Engineer: How does a nanobody grip a helical surface where greasy side chains lie among acidic ones? Burying the former is favorable, but covering a carboxylate costs it its water. The target is a Trigger factor C-terminal domain-containing protein from Candidatus Saccharibacteria, possibly just one domain of it.

Target sequence: MEDAGNSFAASDKAMLEHFVDQLIDEKGINKTDRLRAELMEKVSDTVMTEILMNLPDYLLDKINAAYDENTASEELIEGIVRESGIDTETITKNALINFRESFLA

Starting nanobody: EVQLVESGGGVVQPGGSLRLSCAASGFTAPPPFLYWYRQAAGIERELIARILGNGNTKYVDSVKGRFTISRDNSENTMYLQMNSLRAEDTGLYYCAAAIVGFISLEPRRYWGQGTLVTVSS

Co-folded model of the target and the binder:
């Protein structure tokens, strides 16, 4: 059965947690709950921004209209990204590589 | 902490021009959605222009051809060039940003404090 709805939120949470833990270990700094949470939010925002910037214009317009009408939701955004057919896996991997290079520099 | 700070408002005669700026700080990456809103006295705040991360723009009919929204991601700044100003353009102008996180997918919206534009002879 084709996976028609690959939720990038559910399966990717564990991957991002591992990525963040690995970054902290590589940097050699004290791993605290606050630092982990801060990095998770920054990585999460960075990845999603990159995904949205790869959407075709008509789908970005749908998201913008939902913000204008105060109807934006997790389900709406997820559905729009899925409809786009963009390669979210490759976009995510590249965003993470760039984040890592910036963090370790 | 995320902050949006508007500037460039002032008093101008009808037919005049102003350029508003919205300086953004505290964002990890350029926000995918940036907006200008305005609020005249006694009226609900209204969206007048928006610009997406890919540069795509939209305007309400009342400002088309007169206002131009732009962004400079290297300076983390959005602009609104306002030409051919009219008395009805008088109001408090706000910038806003919206972000969506990858994990929660919950949208977050941030607002500036507003900058006053007064168009009067």
């Amino acid at each position: 059965m084709e996976d028609a709805g690959n939720s990038f939120a559910a399966s990717d949470k564990a991957m991002l947690e591992h990525f963040v833990d690995q970054l902290i270990d590589e940097k050699g700094i004290n791993k605290t709950d606050r630092l982990r949470a801060e990095l998770m939010e920054k990585v999460s925002d960075t990845v999603m921004t990159e995904i949205l910037m790869n959407l075709p214009d008509y789908l970005l317009d749908k998201i913008n209209a939902a913000y204008d009408e105060n109807t934006a939701s997790e389900e709406l955004i997820e559905g729009i990204v899925r409809e786009s057919g963009i390669d979210t896996e490759t976009i995510t991997k590249n965003a993470l590589i760039n984040f890592r290079e910036s963090f370790l520099a | 902490e995320v902050q949006l700070v508007e500037s460039g408002g002032g008093v101008v005669q009808p037919g005049g021009s102003l350029r508003l700026s919205c300086a953004a700080s505290g964002f990890t990456a350029p926000p995918p959605f940036l907006y200008w809103y305005r609020q005249a006295a006694g009226i609900e705040r209204e969206l007048i222009a928006r610009i997406l991360g890919n540069g795509n723009t939209k305007y309400v009919d009342s400002v088309k051809g007169r206002f131009t929204i732009s962004r400079d991601n290297s300076e983390n700044t959005m602009y609104l060039q306002m030409n051919s100003l009219r008395a009805e353009d008088t109001g408090l102008y706000y910038c806003a940003a919206a972000i969506v996180g990858f994990i929660s997918l919950e949208p977050r919206r941030y607002w500036g404090q507003g900058t006053l534009v007064t168009v009067s002879s």

Analyst: Every structure and binding effect here is inferred by computation, not observed. Numbering runs sequentially along each chain, without an antibody scheme. Each variant is compared with the template, meaning the best design so far.

Engineer: What does R109L do in the binder's CDR3?

Analyst: Predicted binding is unchanged, so the template stays. The arginine lies against target Y67 and hydrogen-bonds to its backbone, whereas leucine finds no lasting partner. Binder L105 picks up target I77. The arginine's contacts appear dispensable in this setting.

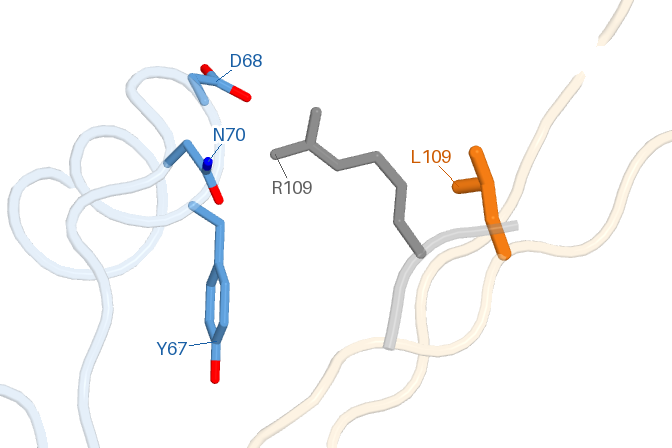
R109L, with the old side chain in gray, the new one in orange, and target Y67, D68 and N70 in blue. Here and below, any dashes link polar atoms that lie close in one sampled model; a bond that most other predictions lack is treated as absent in the text.

Engineer: And P30F, in CDR1?

Analyst: It is predicted to be tolerated, without earning a place in the template. Proline only grazes target T49 and M53, and phenylalanine only grazes T49, while binder L105 again reaches target I77. A larger hydrophobic group probably offers little where so little of it meets the target.

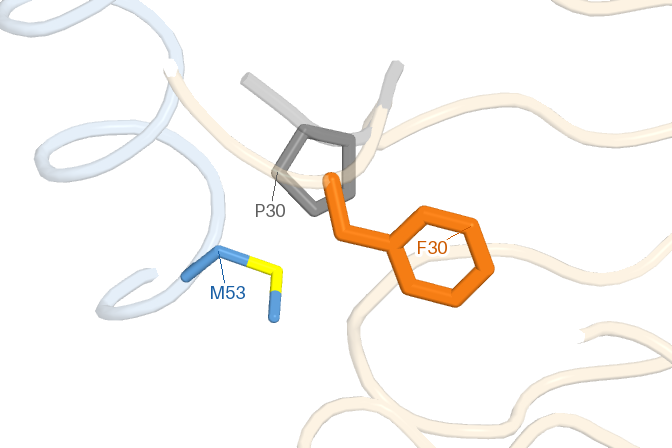
P30F beside target M53.

Engineer: What about a more polar side chain in CDR3, with L105H?

Analyst: Predicted binding stays about level, and leucine remains. It rests on target F8, M48, E74 and E78, while histidine holds no steady contact. Elsewhere, the binder loses some contact with target S44, D45 and D57 and gains some with E41 and M53. The contacts alone do not explain why these losses cost so little.

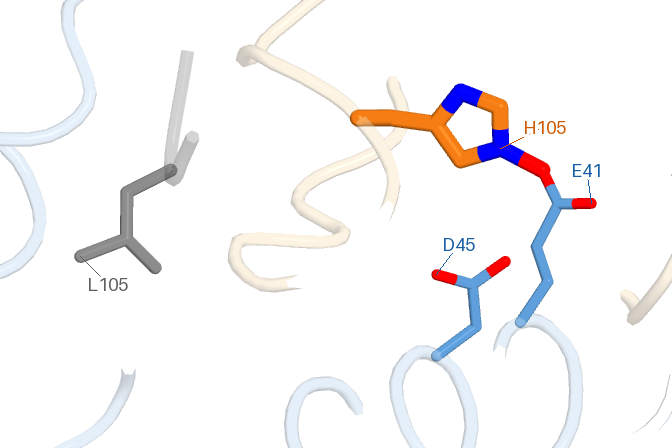
L105H, with the old binder laid onto the new pose, near target E41 and D45.

Engineer: Back at binder position 109, how does R109M fare?

Analyst: This variant leaves predicted binding unchanged and is set aside. Like leucine, methionine gives up the arginine's hold on target Y67, and binder F102 also slips away from target L16. Two uncharged replacements now suggest that this template does not depend on a charge there.

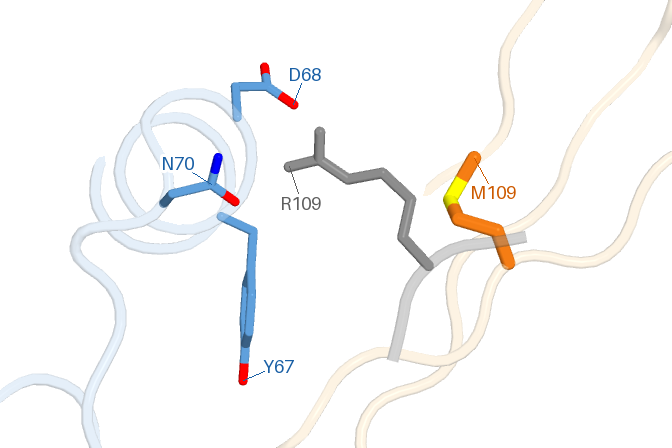
R109M with target Y67, D68 and N70.

Engineer: What happens with F33V in CDR1?

Analyst: Predicted binding is reduced, so phenylalanine stays. Its ring covers target L60, I63 and Y67, a hydrophobic patch along one helix. The valine variant yields no reliable bound arrangement, so its contacts cannot be described. A short, beta-branched side chain may simply fail to reach the patch.

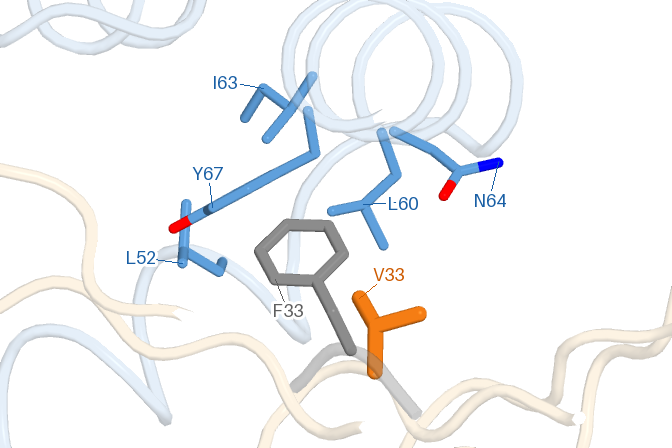
F33V among target L52, L60, I63, N64 and Y67.

Engineer: What happens with F102L in CDR3?

Analyst: Predicted binding is improved, and this variant becomes the template. Phenylalanine sits among target F8, D12, L16, S44, V47, M48 and I51. Leucine lets go of L16 and I51 but keeps the others, along with the backbone hydrogen bonds to S44, and binder L105 gains target I77. A smaller aliphatic group may fit this largely hydrophobic pocket with less strain. Touching more residues need not mean fitting better.

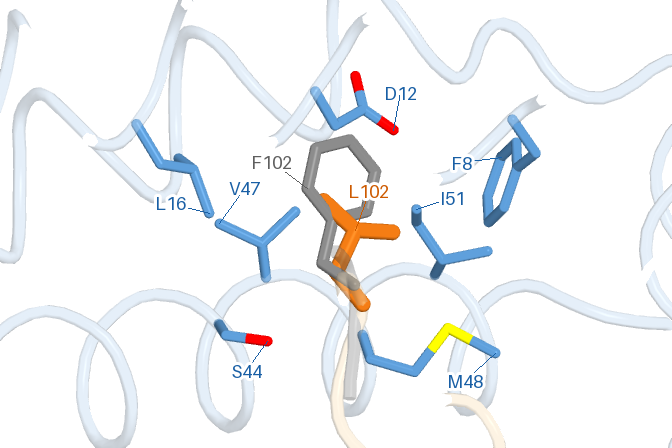
F102L among target F8, D12, L16, S44, V47, M48 and I51.

Engineer: How about I99F, in the same loop?

Analyst: That substitution is predicted to be damaging and is dropped. Either side chain leans on target D45, but with phenylalanine, binder L102 loses its backbone-to-backbone hydrogen bond with target S44. Binder P32 gains target T49, evidently without making up the difference. The bulkier ring may displace the loop, and it offers the carboxylate no good polar partner.

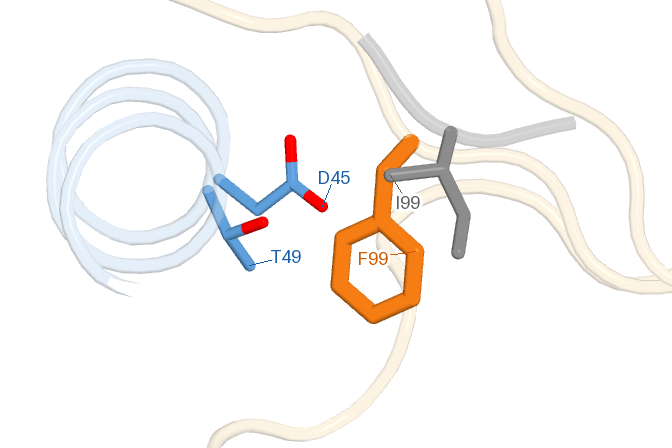
I99F beside target D45 and T49.

Engineer: Moving to the binder's CDR2, what does N54R do?

Analyst: It is predicted to be advantageous and joins F102L in the template. Asparagine hydrogen-bonds to target D57, while arginine lies against that residue and bonds to it through its own backbone. Binder T28 also gains a hydrogen bond to target T46, and binder P32 and V100 reach target L60 and L52, respectively. Positive charge plausibly suits this acidic area, though the arginine shows no salt bridge and the benefit may come from the wider resettling.

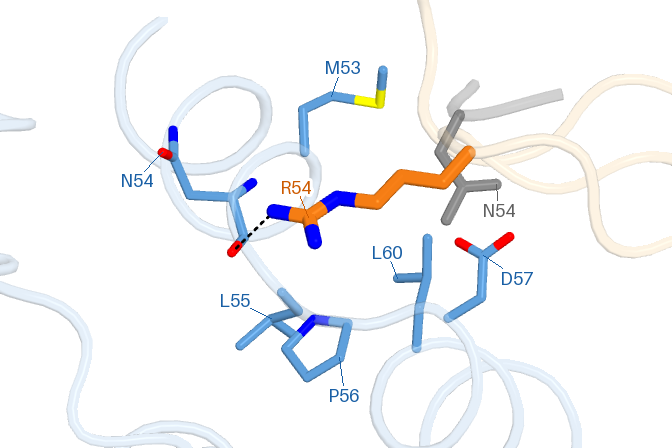
Binder N54R near target M53, N54, L55, P56, D57 and L60.

Engineer: What if the binder's F33 acquires a hydroxyl, through F33Y?

Analyst: Predicted binding is unchanged, and the template keeps phenylalanine. Both rings meet target L60 and N64 in this setting. Tyrosine adds a hydrogen bond to the L60 backbone, but binder Y35 loses its bond to target N64, so the two effects may cancel.

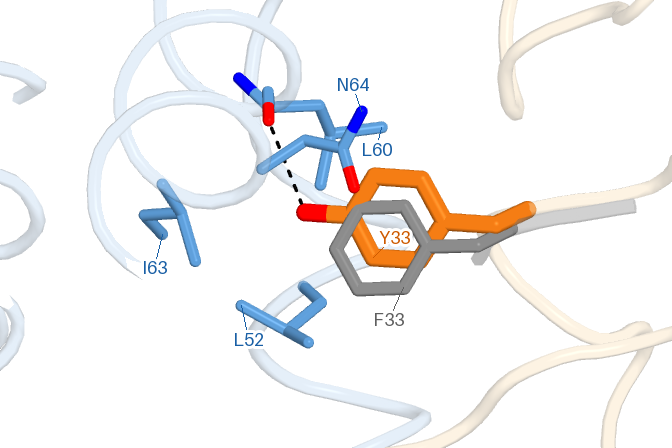
F33Y with target L52, L60, I63 and N64.

Engineer: How does L105F do in CDR3?

Analyst: The ring is predicted to be tolerated, but is not carried forward. It preserves leucine's contacts with target M48 and E74 and the backbone hydrogen bond to Y67, and extends to F8 and I77. The extra hydrophobic contact brings no evident return.

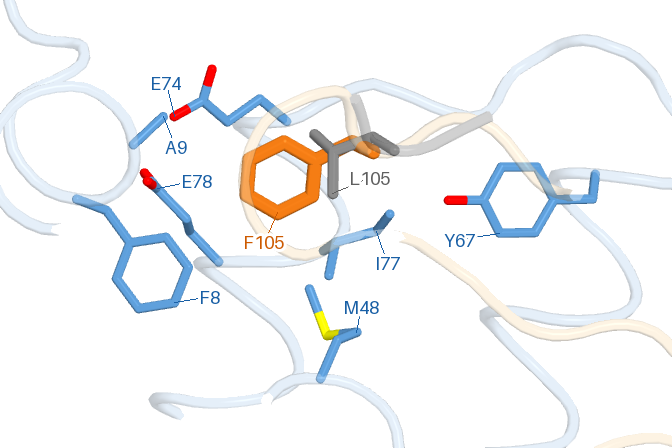
L105F among target F8, M48, Y67, E74 and I77.

Engineer: And P107R, two residues along?

Analyst: Here predicted binding is improved, making this variant the template. Proline simply rests on target Y67. Arginine keeps that contact, hydrogen-bonds to both the side chain and backbone of target N64, and forms a salt bridge with D68. Binder R54 also gains a bond to the backbone of target L55. A long hydrogen-bond donor seems suited to this polar stretch, although removing proline's backbone constraint could matter too.

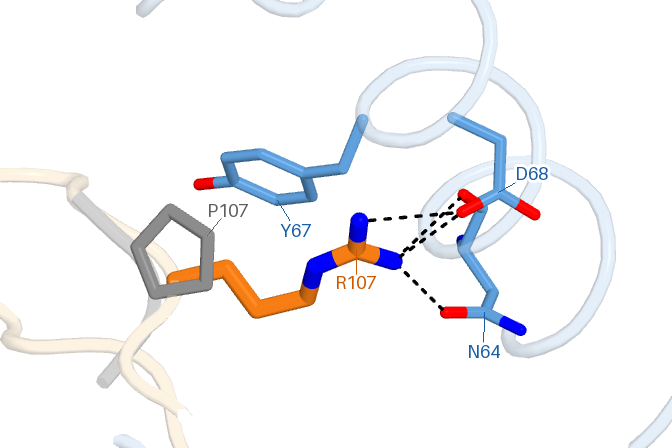
P107R beside target N64, Y67 and D68.

Engineer: What does moving a side-chain branch do, with L102I in CDR3?

Analyst: It leaves predicted binding about the same, so leucine stays. Isoleucine loses target D12 but retains F8, S44, V47 and M48, plus the backbone bonds to S44. The pocket appears to accept either aliphatic shape at this size.

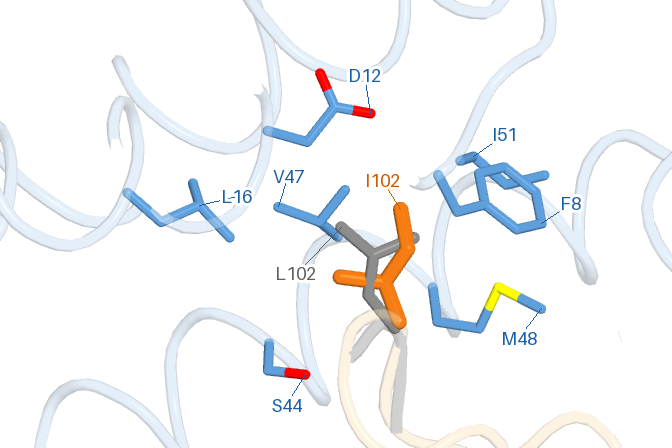
L102I among target F8, D12, S44, V47 and M48.

Engineer: What about L52F in the binder's CDR2?

Analyst: This substitution is predicted to be tolerated, with the template left as it is. Leucine spans target D57, L60 and D61, whereas phenylalanine meets L60 and N64. Its neighbors adjust: binder N56 gains a hydrogen bond to target D61, binder R54 loses its bonds to the target backbone, and CDR1 contacts shift. It looks like an even trade.

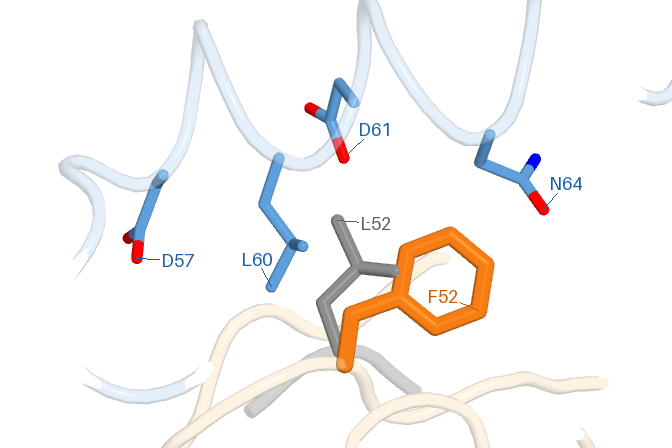
Binder L52F with target D57, L60, D61 and N64.

Engineer: How does Y35N fare in CDR1?

Analyst: Predicted binding is unchanged, and tyrosine is retained. The shorter asparagine drops the hydrogen bond to target N64 and finds no stable replacement. Binder R109 loses a salt bridge to target D68, while the backbone of binder G53 gains a bond to target D57. The tyrosine's bond seems optional.

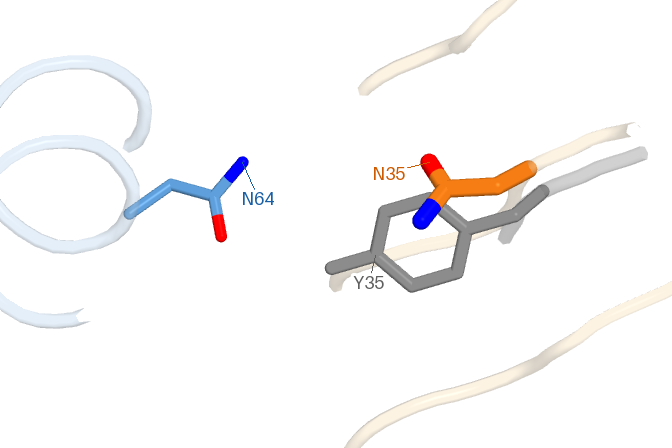
Y35N beside target N64.

Engineer: What does L105F do now that the template carries R107?

Analyst: Again it is predicted to be tolerated and is not adopted. Leucine here touches target E74 and bonds through its backbone to Y67, and phenylalanine adds F8, M48 and I77. Possibly offsetting that, binder L102 loses its bond to the backbone of target S44, and binder R109 its salt bridge to target D68.

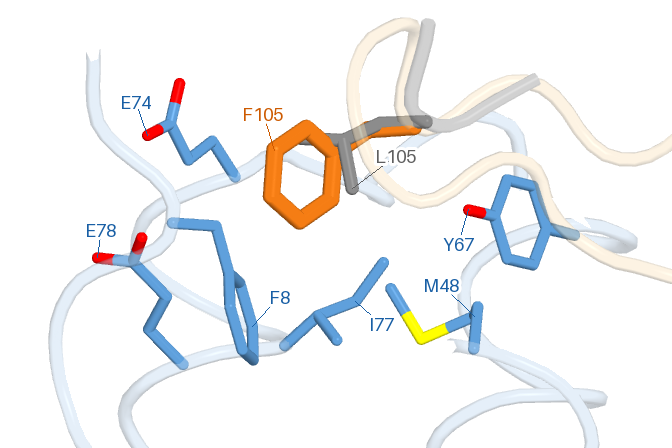
L105F with target F8, M48, Y67, E74, I77 and E78.

Engineer: And if R107Q makes that CDR3 arginine neutral?

Analyst: Predicted binding holds steady, and arginine stays in the template. Glutamine still lies on target Y67 but lacks the bonds to N64 and the salt bridge to D68, which binder R109 loses as well. Binder R50 and L52 take up contact with target N64. Charge alone is therefore unlikely to explain the gain from P107R. Replacing proline with a flexible polar residue fits both results better.

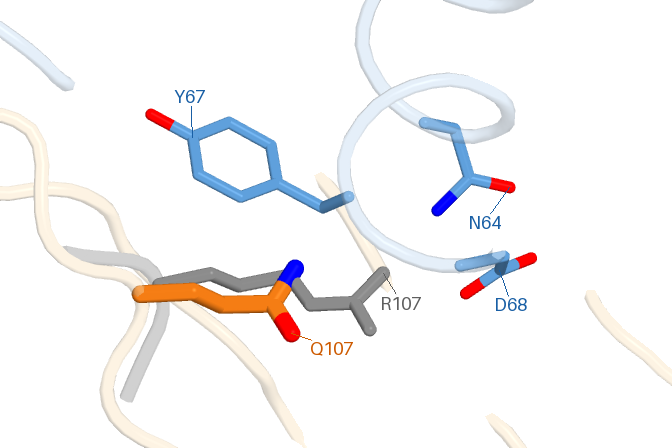
R107Q near target N64, Y67 and D68.

Engineer: What comes of F33L in CDR1?

Analyst: Leucine is predicted to be tolerated, though it does not replace phenylalanine. It meets the same target residues, L60 and N64, and binder R54 gains a bond to the backbone of target M53. Set beside tyrosine and valine, this suggests that reach matters more than aromaticity, with the caveat that the templates differ.

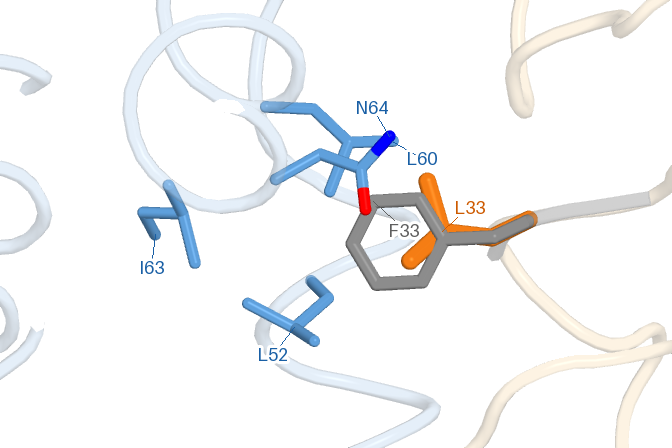
F33L among target L52, L60, I63 and N64.

Engineer: And P30L, in that same loop?

Analyst: Predicted binding is unchanged, so proline remains. It skims target T49 and M53, and leucine skims only M53. Hydrogen bonds to target T46 and the L55 backbone disappear, while one to D57 appears. As with phenylalanine, the side chain seems too peripheral to contribute much.

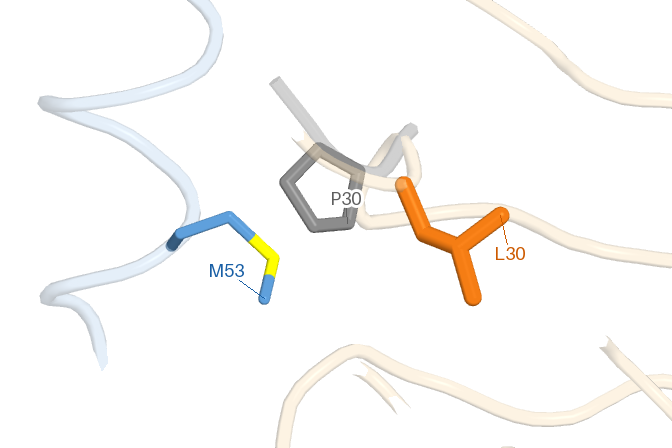
P30L beside target M53.

Engineer: Which design comes out best overall?

Analyst: It is the template carrying N54R, F102L and P107R. Its predicted binding is greatly improved over the start, and its interface is modelled with confidence.

Its sequence is: EVQLVESGGGVVQPGGSLRLSCAASGFTAPPPFLYWYRQAAGIERELIARILGRGNTKYVDSVKGRFTISRDNSENTMYLQMNSLRAEDTGLYYCAAAIVGLISLERRRYWGQGTLVTVSS

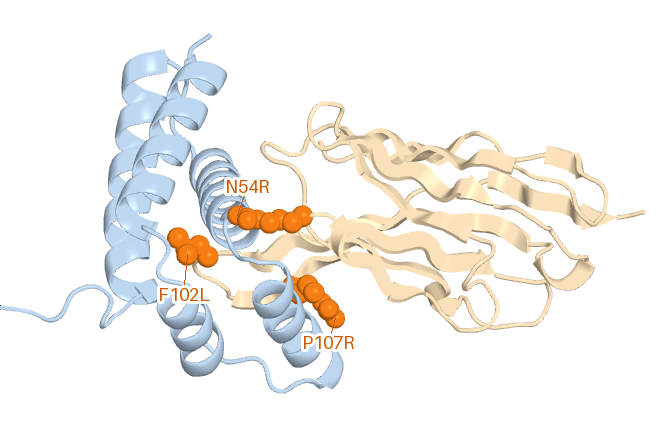
The whole final complex, with the target in pale blue, the binder in pale orange, and the side chains that differ from the start as orange spheres.

Engineer: So what does this target want from a binder?

Analyst: The predictions favor well-fitted hydrophobic anchors bordered by polar and basic residues. Binder position 102 suits leucine or isoleucine, seated among target F8, V47 and M48 with its backbone bonded to S44. Binder position 33 favors enough length to reach target L60, which phenylalanine, tyrosine and leucine all supply. Binder P32, V100 and I103 add further packing, though no variant tests them.

Around those anchors, the predictions favor arginine over asparagine at binder position 54, beside target D57, and arginine or glutamine in place of proline at binder position 107, over target Y67. The model also pairs binder R50 and K58 with target D61, and binder R108 with target E41 and D45, although their individual worth is untested.

The predictions argue against valine at binder position 33 and phenylalanine at 99 or 102. The substitutions tried at binder positions 30, 35, 52, 105 and 109 make little predicted difference, so an added contact is not enough reason to keep a substitution.